Researcher: A phenylalanine on one of the target's helices stands out at this site, lying against the binder's last helix. The target is a CoA-binding protein from a Cloacimonadota bacterium, possibly just one domain of it.

Target: MNPTEVLRKYNKYAVVGATRNKEKFGYKIYKTIKNYDKTVFPVNPRYDSIDGVFCFSSISEIPEKPEVVVAVVPPRATDKLIDECKRLGIDVMWLQPGTYNDATLQKCKDVDIEAVYGACIMLKLKEQ

Starting minibinder: QAYYEAFGMTLEEYLAMLLRERERRRQERRENGGNSEADELIRLYRAYDSDSPEGIAAQRLHERFYEEEERLENQ

Folding the sequences together gives this model.
């Protein structure tokens, strides 16, 4: 499924690596998805909240199962996030620049998770 | 269907429970030295969101990708 098809089909997103730091892409990505009328859950074990919104420590804490997990974390954290997605039955991940390598992509294939990569979700949302 | 509703909780009660559990785990980490799997995940997530060399490198790679892709879209 290409990036545009994912954004058209799915409305519930988790942003793993969301942050309070407005200079970082974790903040910008979280806010952009929210601004394009998507349901978005910020996930970062560092924070209890971001901009007054409850921030979850893991995707398993989210009270509604997200349809797409957006990774904004380094590859080692993405590897563990893939395991969590598989355990929770989440089949689609969007891997932002800097969050994956070839081994990451192979792991997604090995566990039947569809990885969207090579595209920034903020730019793809703007194209709609 | 919201998971917490099946257990008779409001969303507010569920979120409050999550915060209490986080504080309990933080206290355990302070007493026991902080070597749990949760502590490892926190450190991994902080690497991207920090001034560490790994976090700075990841942010710069993302910035370069973003700028180049935006430039191509405007052609």
């Amino acid at each position: 499924m290409n990036p545009t098809e994912v954004l058209r089909k799915y409305n519930k997103y988790a942003v793993v690596g969301a942050t309070r730091n407005k200079e970082k892409f974790g903040y910008k990505i979280y806010k952009t998805i929210k601004n394009y009328d998507k349901t978005v859950f910020p996930v970062n074990p560092r924070y209890d909240s971001i901009d007054g919104v409850f921030c979850f420590s893991s995707i398993s804490e989210i009270p509604e199962k997200p349809e797409v997990v957006v990774a904004v974390v380094p590859p080692r954290a993405t590897d563990k996030l893939i395991d969590e997605c598989k355990r929770l039955g989440i089949d689609v991940m969007w891997l932002q620049p800097g969050t994956y390598n070839d081994a990451t992509l192979q792991k997604c294939k090995d566990v039947d998770i569809e990885a969207v990569y090579g595209a920034c979700i903020m730019l793809k949302l703007k194209e709609q | 269907q919201a998971y917490y509703e099946a257990f008779g909780m409001t969303l507010e009660e569920y979120l409050a429970m999550l915060l209490r559990e986080r504080e309990r785990r933080r206290q355990e980490r302070r007493e026991n030295g902080g070597n749990s799997e949760a502590d490892e995940l926190i450190r991994l997530y902080r690497a991207y969101d920090s001034d560490s060399p790994e976090g700075i490198a990841a942010q710069r790679l993302h910035e370069r990708f973003y700028e180049e892709e935006e430039r191509l879209e405007n052609q």

Modeller: That is target F25. All structures and binding effects here are computed, not measured. Each trial is compared with the baseline, the best design so far.

Researcher: What does L15I+L18H+E63L do to the binder?

Modeller: It is predicted to diminish binding sharply. In the baseline, L15 and L18 of helix 2 cover target F54 and F56, while E63 of helix 4 rests on target F25. The variant has no reliable pose, though a polar histidine may suit that aromatic patch poorly.

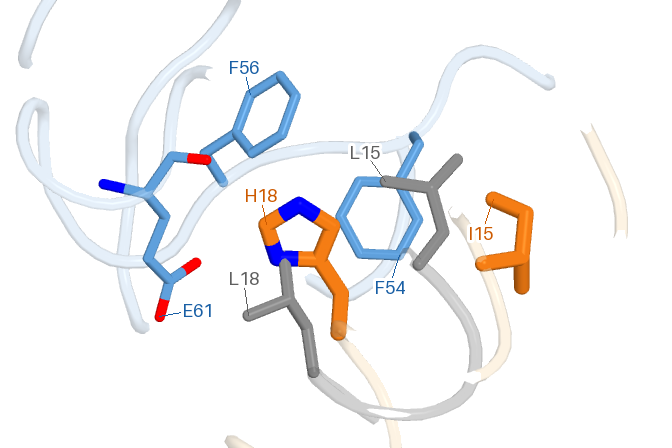
L18H and L15I beside target F54, F56 and E61, with old side chains gray, new ones orange and target residues blue. Each close-up shows one of several predicted models, with close polar atoms joined by dashes; some don't hold up in repeat predictions, and the text doesn't count them.

Researcher: And L18F+R22Y+L61Y?

Modeller: This underperforms badly in silico, with no trustworthy placement. R22 of helix 2 forms salt bridges with target D48 and E61, which tyrosine cannot make. The new rings at 18 and at 61, which touches target P97, could also contribute.

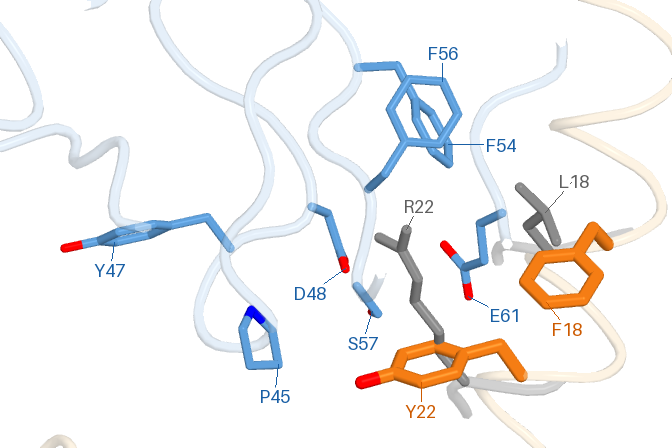
R22Y and L18F near target D48, F54, F56 and E61, with the variant laid onto the baseline pose.

Researcher: How about L15A+E40M+E63D?

Modeller: The set is predicted to be deleterious, and its pose is uncertain. Alanine offers target F54 and F56 less surface, and methionine cannot keep the salt bridge from E40, in helix 3, to target K80.

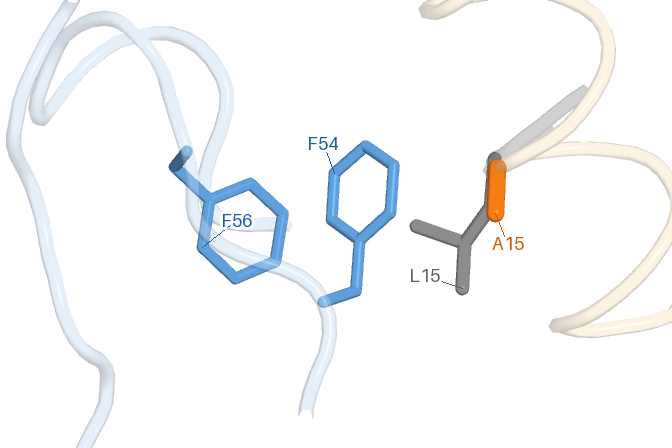
L15A beside target F54 and F56.

Researcher: What of Y14D+I42Q+F65I?

Modeller: Binding is predicted to diminish greatly. Y14 packs against target P63, I42 against target P45, and F65 across target P97 and G118 to C120. Each substitution gives up nonpolar surface, but without a credible pose their shares are unknown.

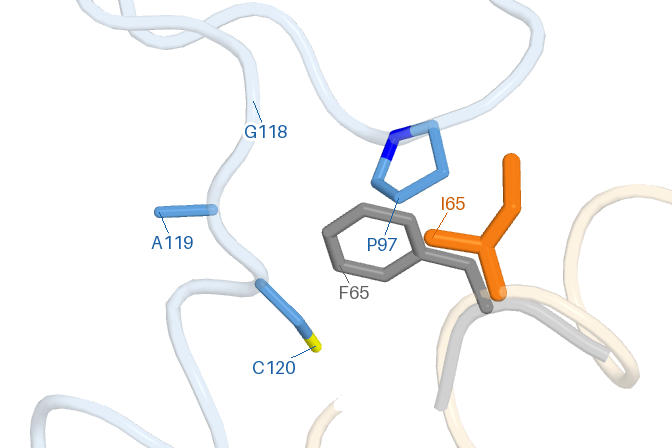
F65I beside target P97, G118, A119 and C120.

Researcher: And Y4L+Q59E+H62R?

Modeller: They are predicted to be neutral. L4 still meets target P63, and E59 stays against target K24 and F25. R62 keeps contact with target F25, trading a hydrogen bond to target Q96 for one to the P97 backbone. The roles seem largely preserved.

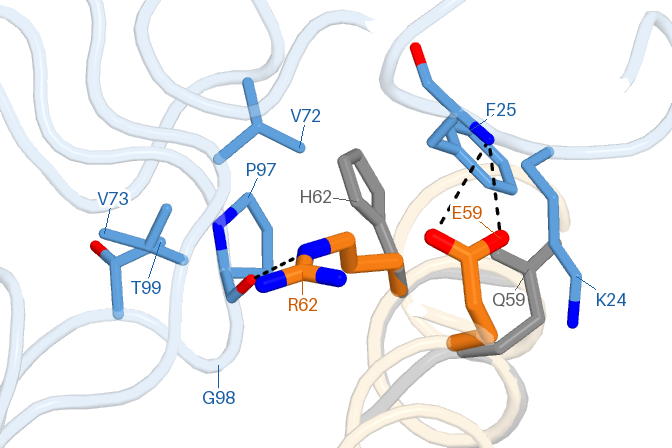
H62R and Q59E near target K24, F25, V72 and P97.

Researcher: How does L18F+D49L fare?

Modeller: It underperforms heavily in silico and yields no dependable pose. D49, in the loop after helix 3, hydrogen-bonds to target T19 and Y47 and pairs with target R46. Leucine's side chain can do neither, although L18F may share the blame.

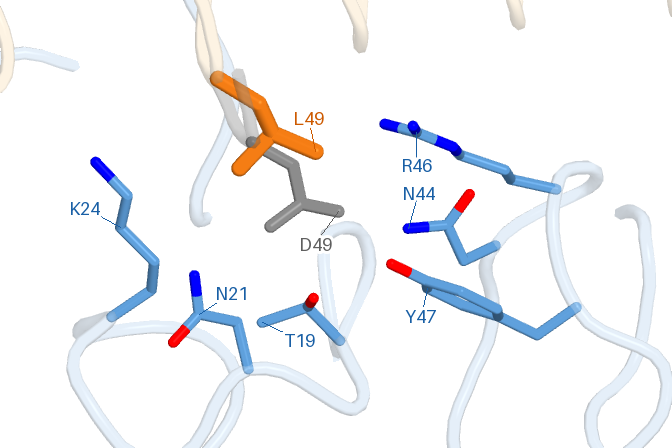
D49L near target T19, R46 and Y47.

Researcher: What about Y3K+L41R?

Modeller: The predicted effect is neutral. K3, in helix 1, keeps the backbone hydrogen bond with target P63 and adds one to the target S60 backbone. Position 41 only grazes the target either way.

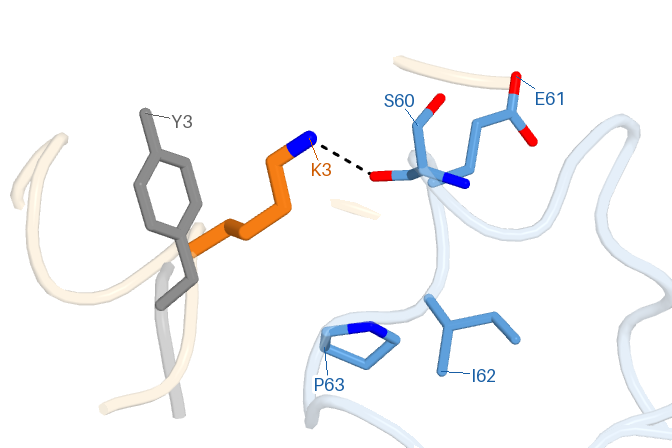
Y3K beside target S60 to P63.

Researcher: And L18R+E73A?

Modeller: The pair is predicted to diminish binding. R18 gains a salt bridge with target E61 but leaves target F54 and F56. A73 removes a like-charge approach to target E127, so I suspect the lost aromatic packing is the cost.

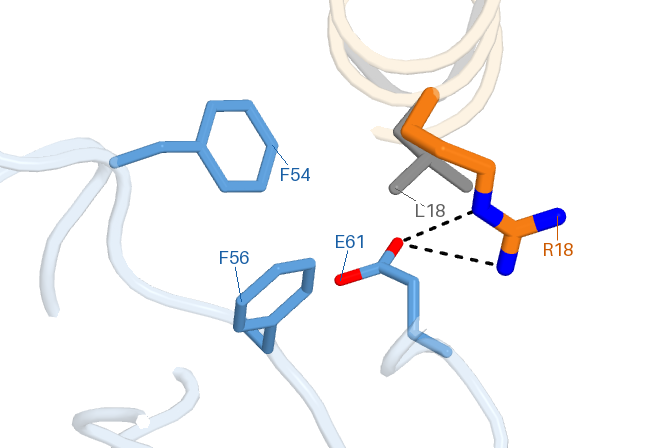
L18R beside target F54, F56 and E61.

Researcher: What happens with I42M+Q59K?

Modeller: It underperforms in silico. M42 still touches target P45. K59, however, loses glutamine's packing on target F25 and its hydrogen bond to the target E23 backbone, and brings positive charge near target K24. Repulsion is a plausible cause.

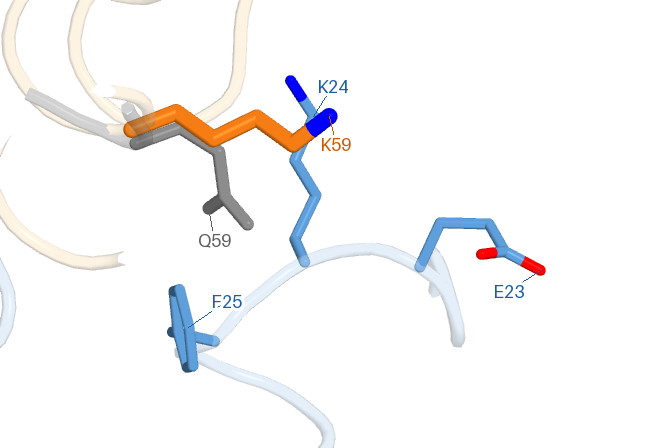
Q59K beside target E23, K24 and F25.

Researcher: And R22Y+E40N?

Modeller: These are predicted to be strongly deleterious, with no convincing pose. Both remove charges that pair with the target: R22 with D48 and E61, and E40 with K80.

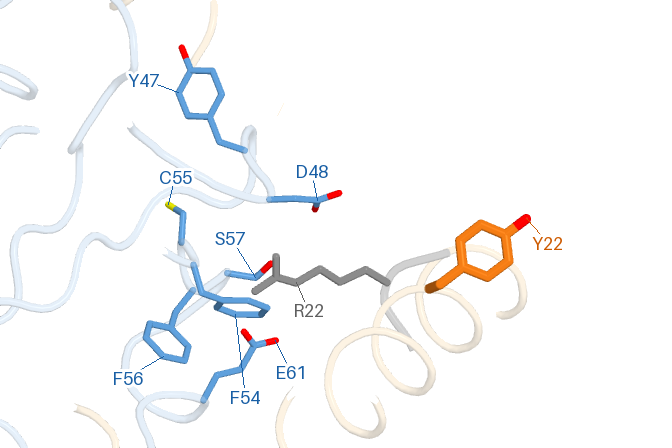
R22Y near target D48, C55, S57 and E61, with the variant laid onto the baseline pose.

Researcher: How about Y4F+L41A+L61R?

Modeller: In silico it roughly matches the baseline. F4 packs on target P63 as tyrosine does, A41 stays marginal, and R61 leaves target P97 and merely brushes G98. These positions appear tolerant.

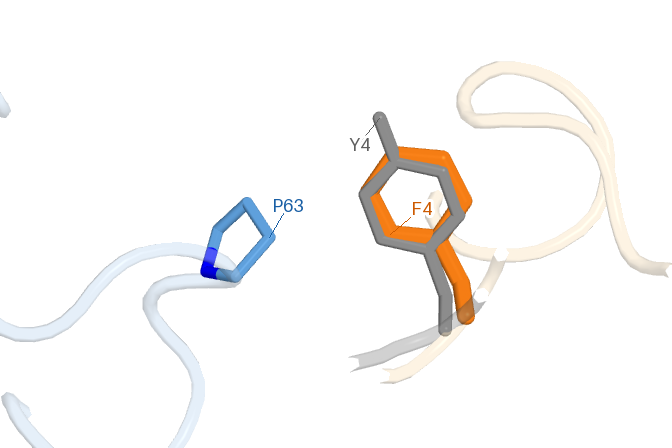
Y4F beside target P63.

Researcher: What does R26H+Y48L+H62W give?

Modeller: A predicted decline in binding, and no secure pose. R26 pairs with target D48, Y48 covers target V72 to P74, and H62 sits among target F25, Q96 and P97. The lost charge or tryptophan's bulk could be responsible.

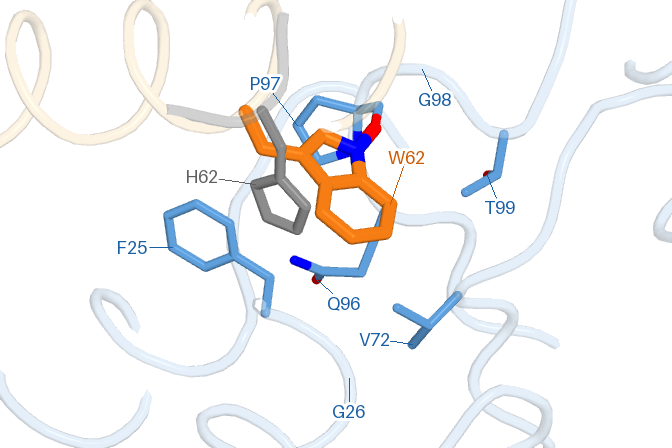
H62W near target F25, V72, Q96 and P97.

Researcher: And L15A+D49Q+F65Y?

Modeller: That underperforms by a wide margin in silico. It trims the contact with target F54 and F56, removes the charge facing target R46, and adds a hydroxyl to the ring lying on target P97. With the pose unresolved, none can be singled out.

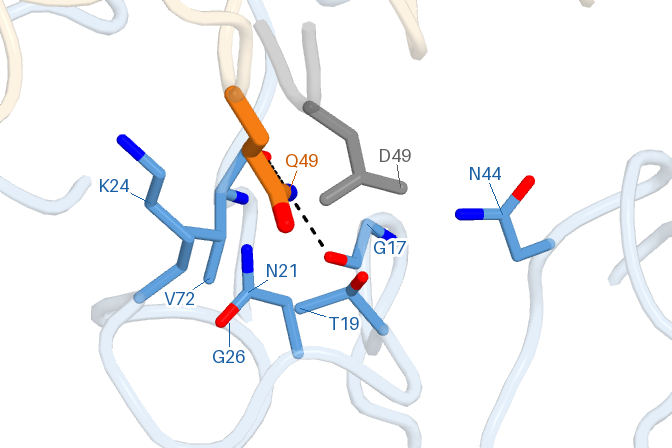
D49Q near target T19, K24 and N44.

Researcher: What of Y14H+L15W+R22W?

Modeller: The combination is predicted to be highly deleterious and finds no reliable placement. Two tryptophans may crowd the surface around target F54, while histidine probably cannot reproduce Y14's hydrogen bond to the target E61 backbone.

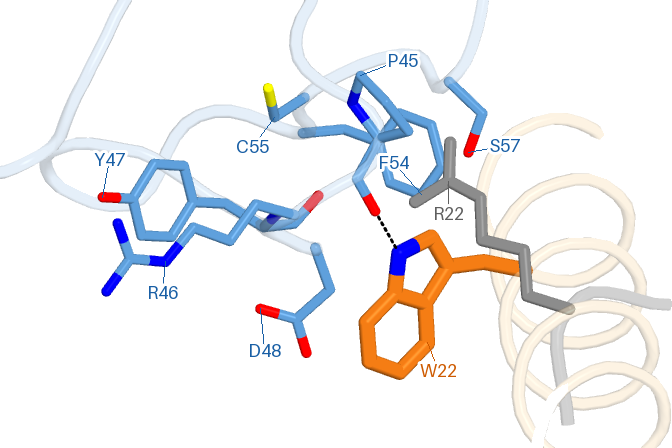
R22W near target D48, F54, C55 and S57.

Researcher: And L44F+R46H+Y66S?

Modeller: It is predicted to diminish binding, leaving the pose in doubt. L44 fits against target R76, A77 and K80, and binder R46 lies near the target's own R46. Serine probably forfeits Y66's broad packing on target F25, C120, M122 and L123.

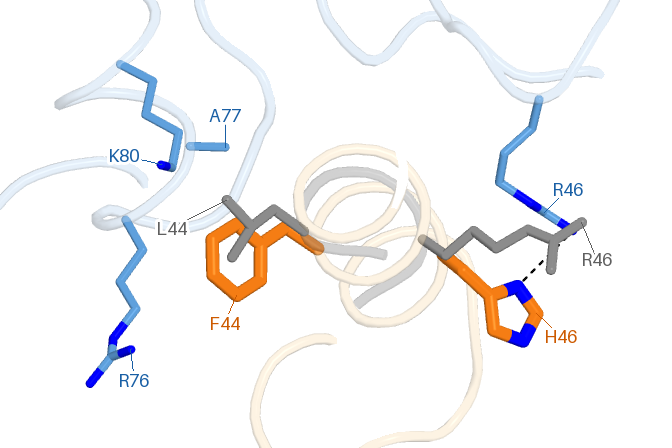
L44F and R46H near target R46, R76, A77 and K80.

Researcher: How does Y3K+Y48A+A58M do?

Modeller: It outperforms in silico and becomes the baseline. A48 gives up target V72 to P74 and touches G17. M58 of helix 4, where alanine makes no lasting contact, takes over that patch and reaches target G98 and T99. Y3K belongs to an earlier neutral pair, so this handover is the likelier explanation.

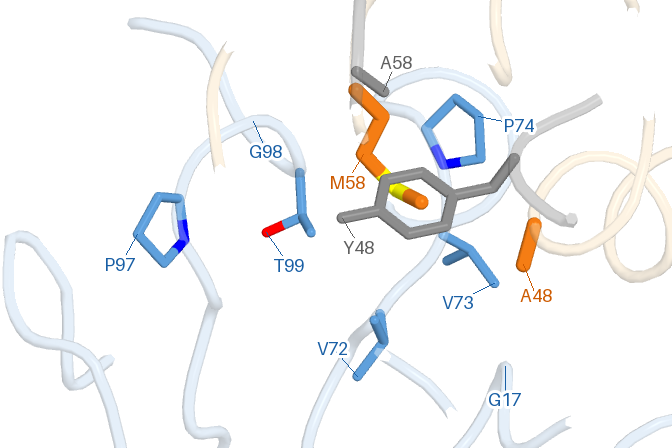
Y48A and A58M near target G17, V72 to P74, G98 and T99.

Researcher: On that baseline, what about R22K+H62M?

Modeller: They are predicted to be beneficial, and both carry forward. K22 loses arginine's salt bridges but still hydrogen-bonds to target S57 and the C55 backbone, adding the Y47 backbone. M62 drops the hydrogen bond to target Q96 and packs on F25, V72, Q96 and P97. Position 22 may therefore need a slender hydrogen-bond donor more than ion pairs, though neither substitution is isolated.

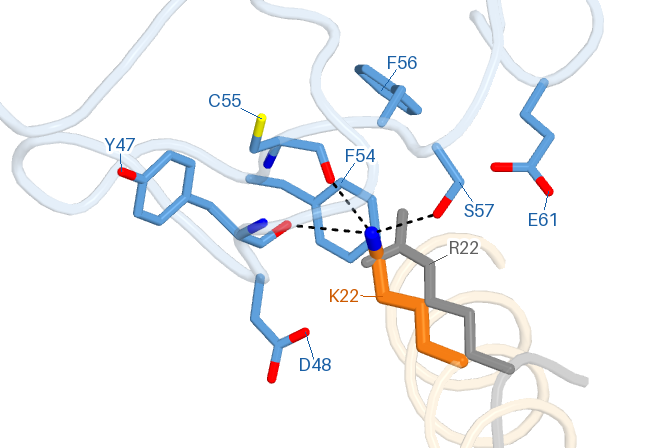
R22K near target Y47, D48, C55, S57 and E61.

Researcher: And R46A+A48G+E73R?

Modeller: This is predicted to boost binding greatly, and all three are kept. A46 packs on target P45 and R46 without placing a positive charge there. G48 makes little contact. R73, replacing a glutamate with no steady partner, forms a salt bridge with target E127 and a hydrogen bond to the L123 backbone. Better charge matching may explain the gain, although target K124 is close to R73.

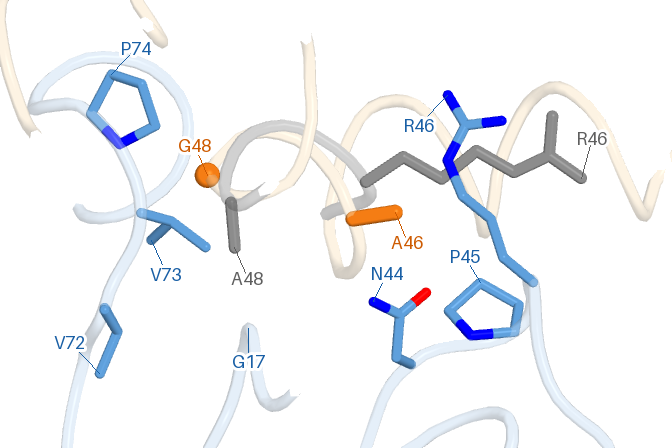
R46A and A48G near target G17, P45, R46 and V72 to P74.

Researcher: Which design is best overall?

Modeller: That one, which far outperforms the start in silico and has a confidently predicted interface. It carries Y3K+R22K+R46A+Y48G+A58M+H62M+E73R.

Final design: QAKYEAFGMTLEEYLAMLLREKERRRQERRENGGNSEADELIRLYAAGDSDSPEGIAMQRLMERFYEEEERLRNQ

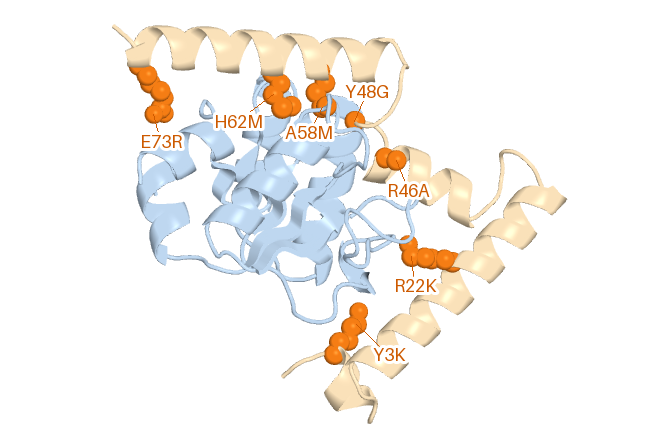
The final complex, with the target pale blue, the binder pale orange and side chains that differ from the start as orange spheres.

Researcher: So what does this target want from a binder?

Modeller: The predictions favor leucines at 15 and 18 over target F54 and F56, Y14 on target P63, and a long, positive donor at 22. In the middle, they favor Y45 against target V16 and P45, small residues at 46 and 48, and aspartate at 49 to hydrogen-bond with target T19 and Y47. Helix 4 does best with methionines at 58 and 62 around target V72, aromatic F65 and Y66 beside target C120, and arginine at 73 facing target E127.

They disfavor rings at 18 and 22, a charge at 18, lysine at 59 near target K24, and losing the aspartate at 49. Positions 4 and 41 look forgiving. Because substitutions always come in groups, each single-position preference remains an inference.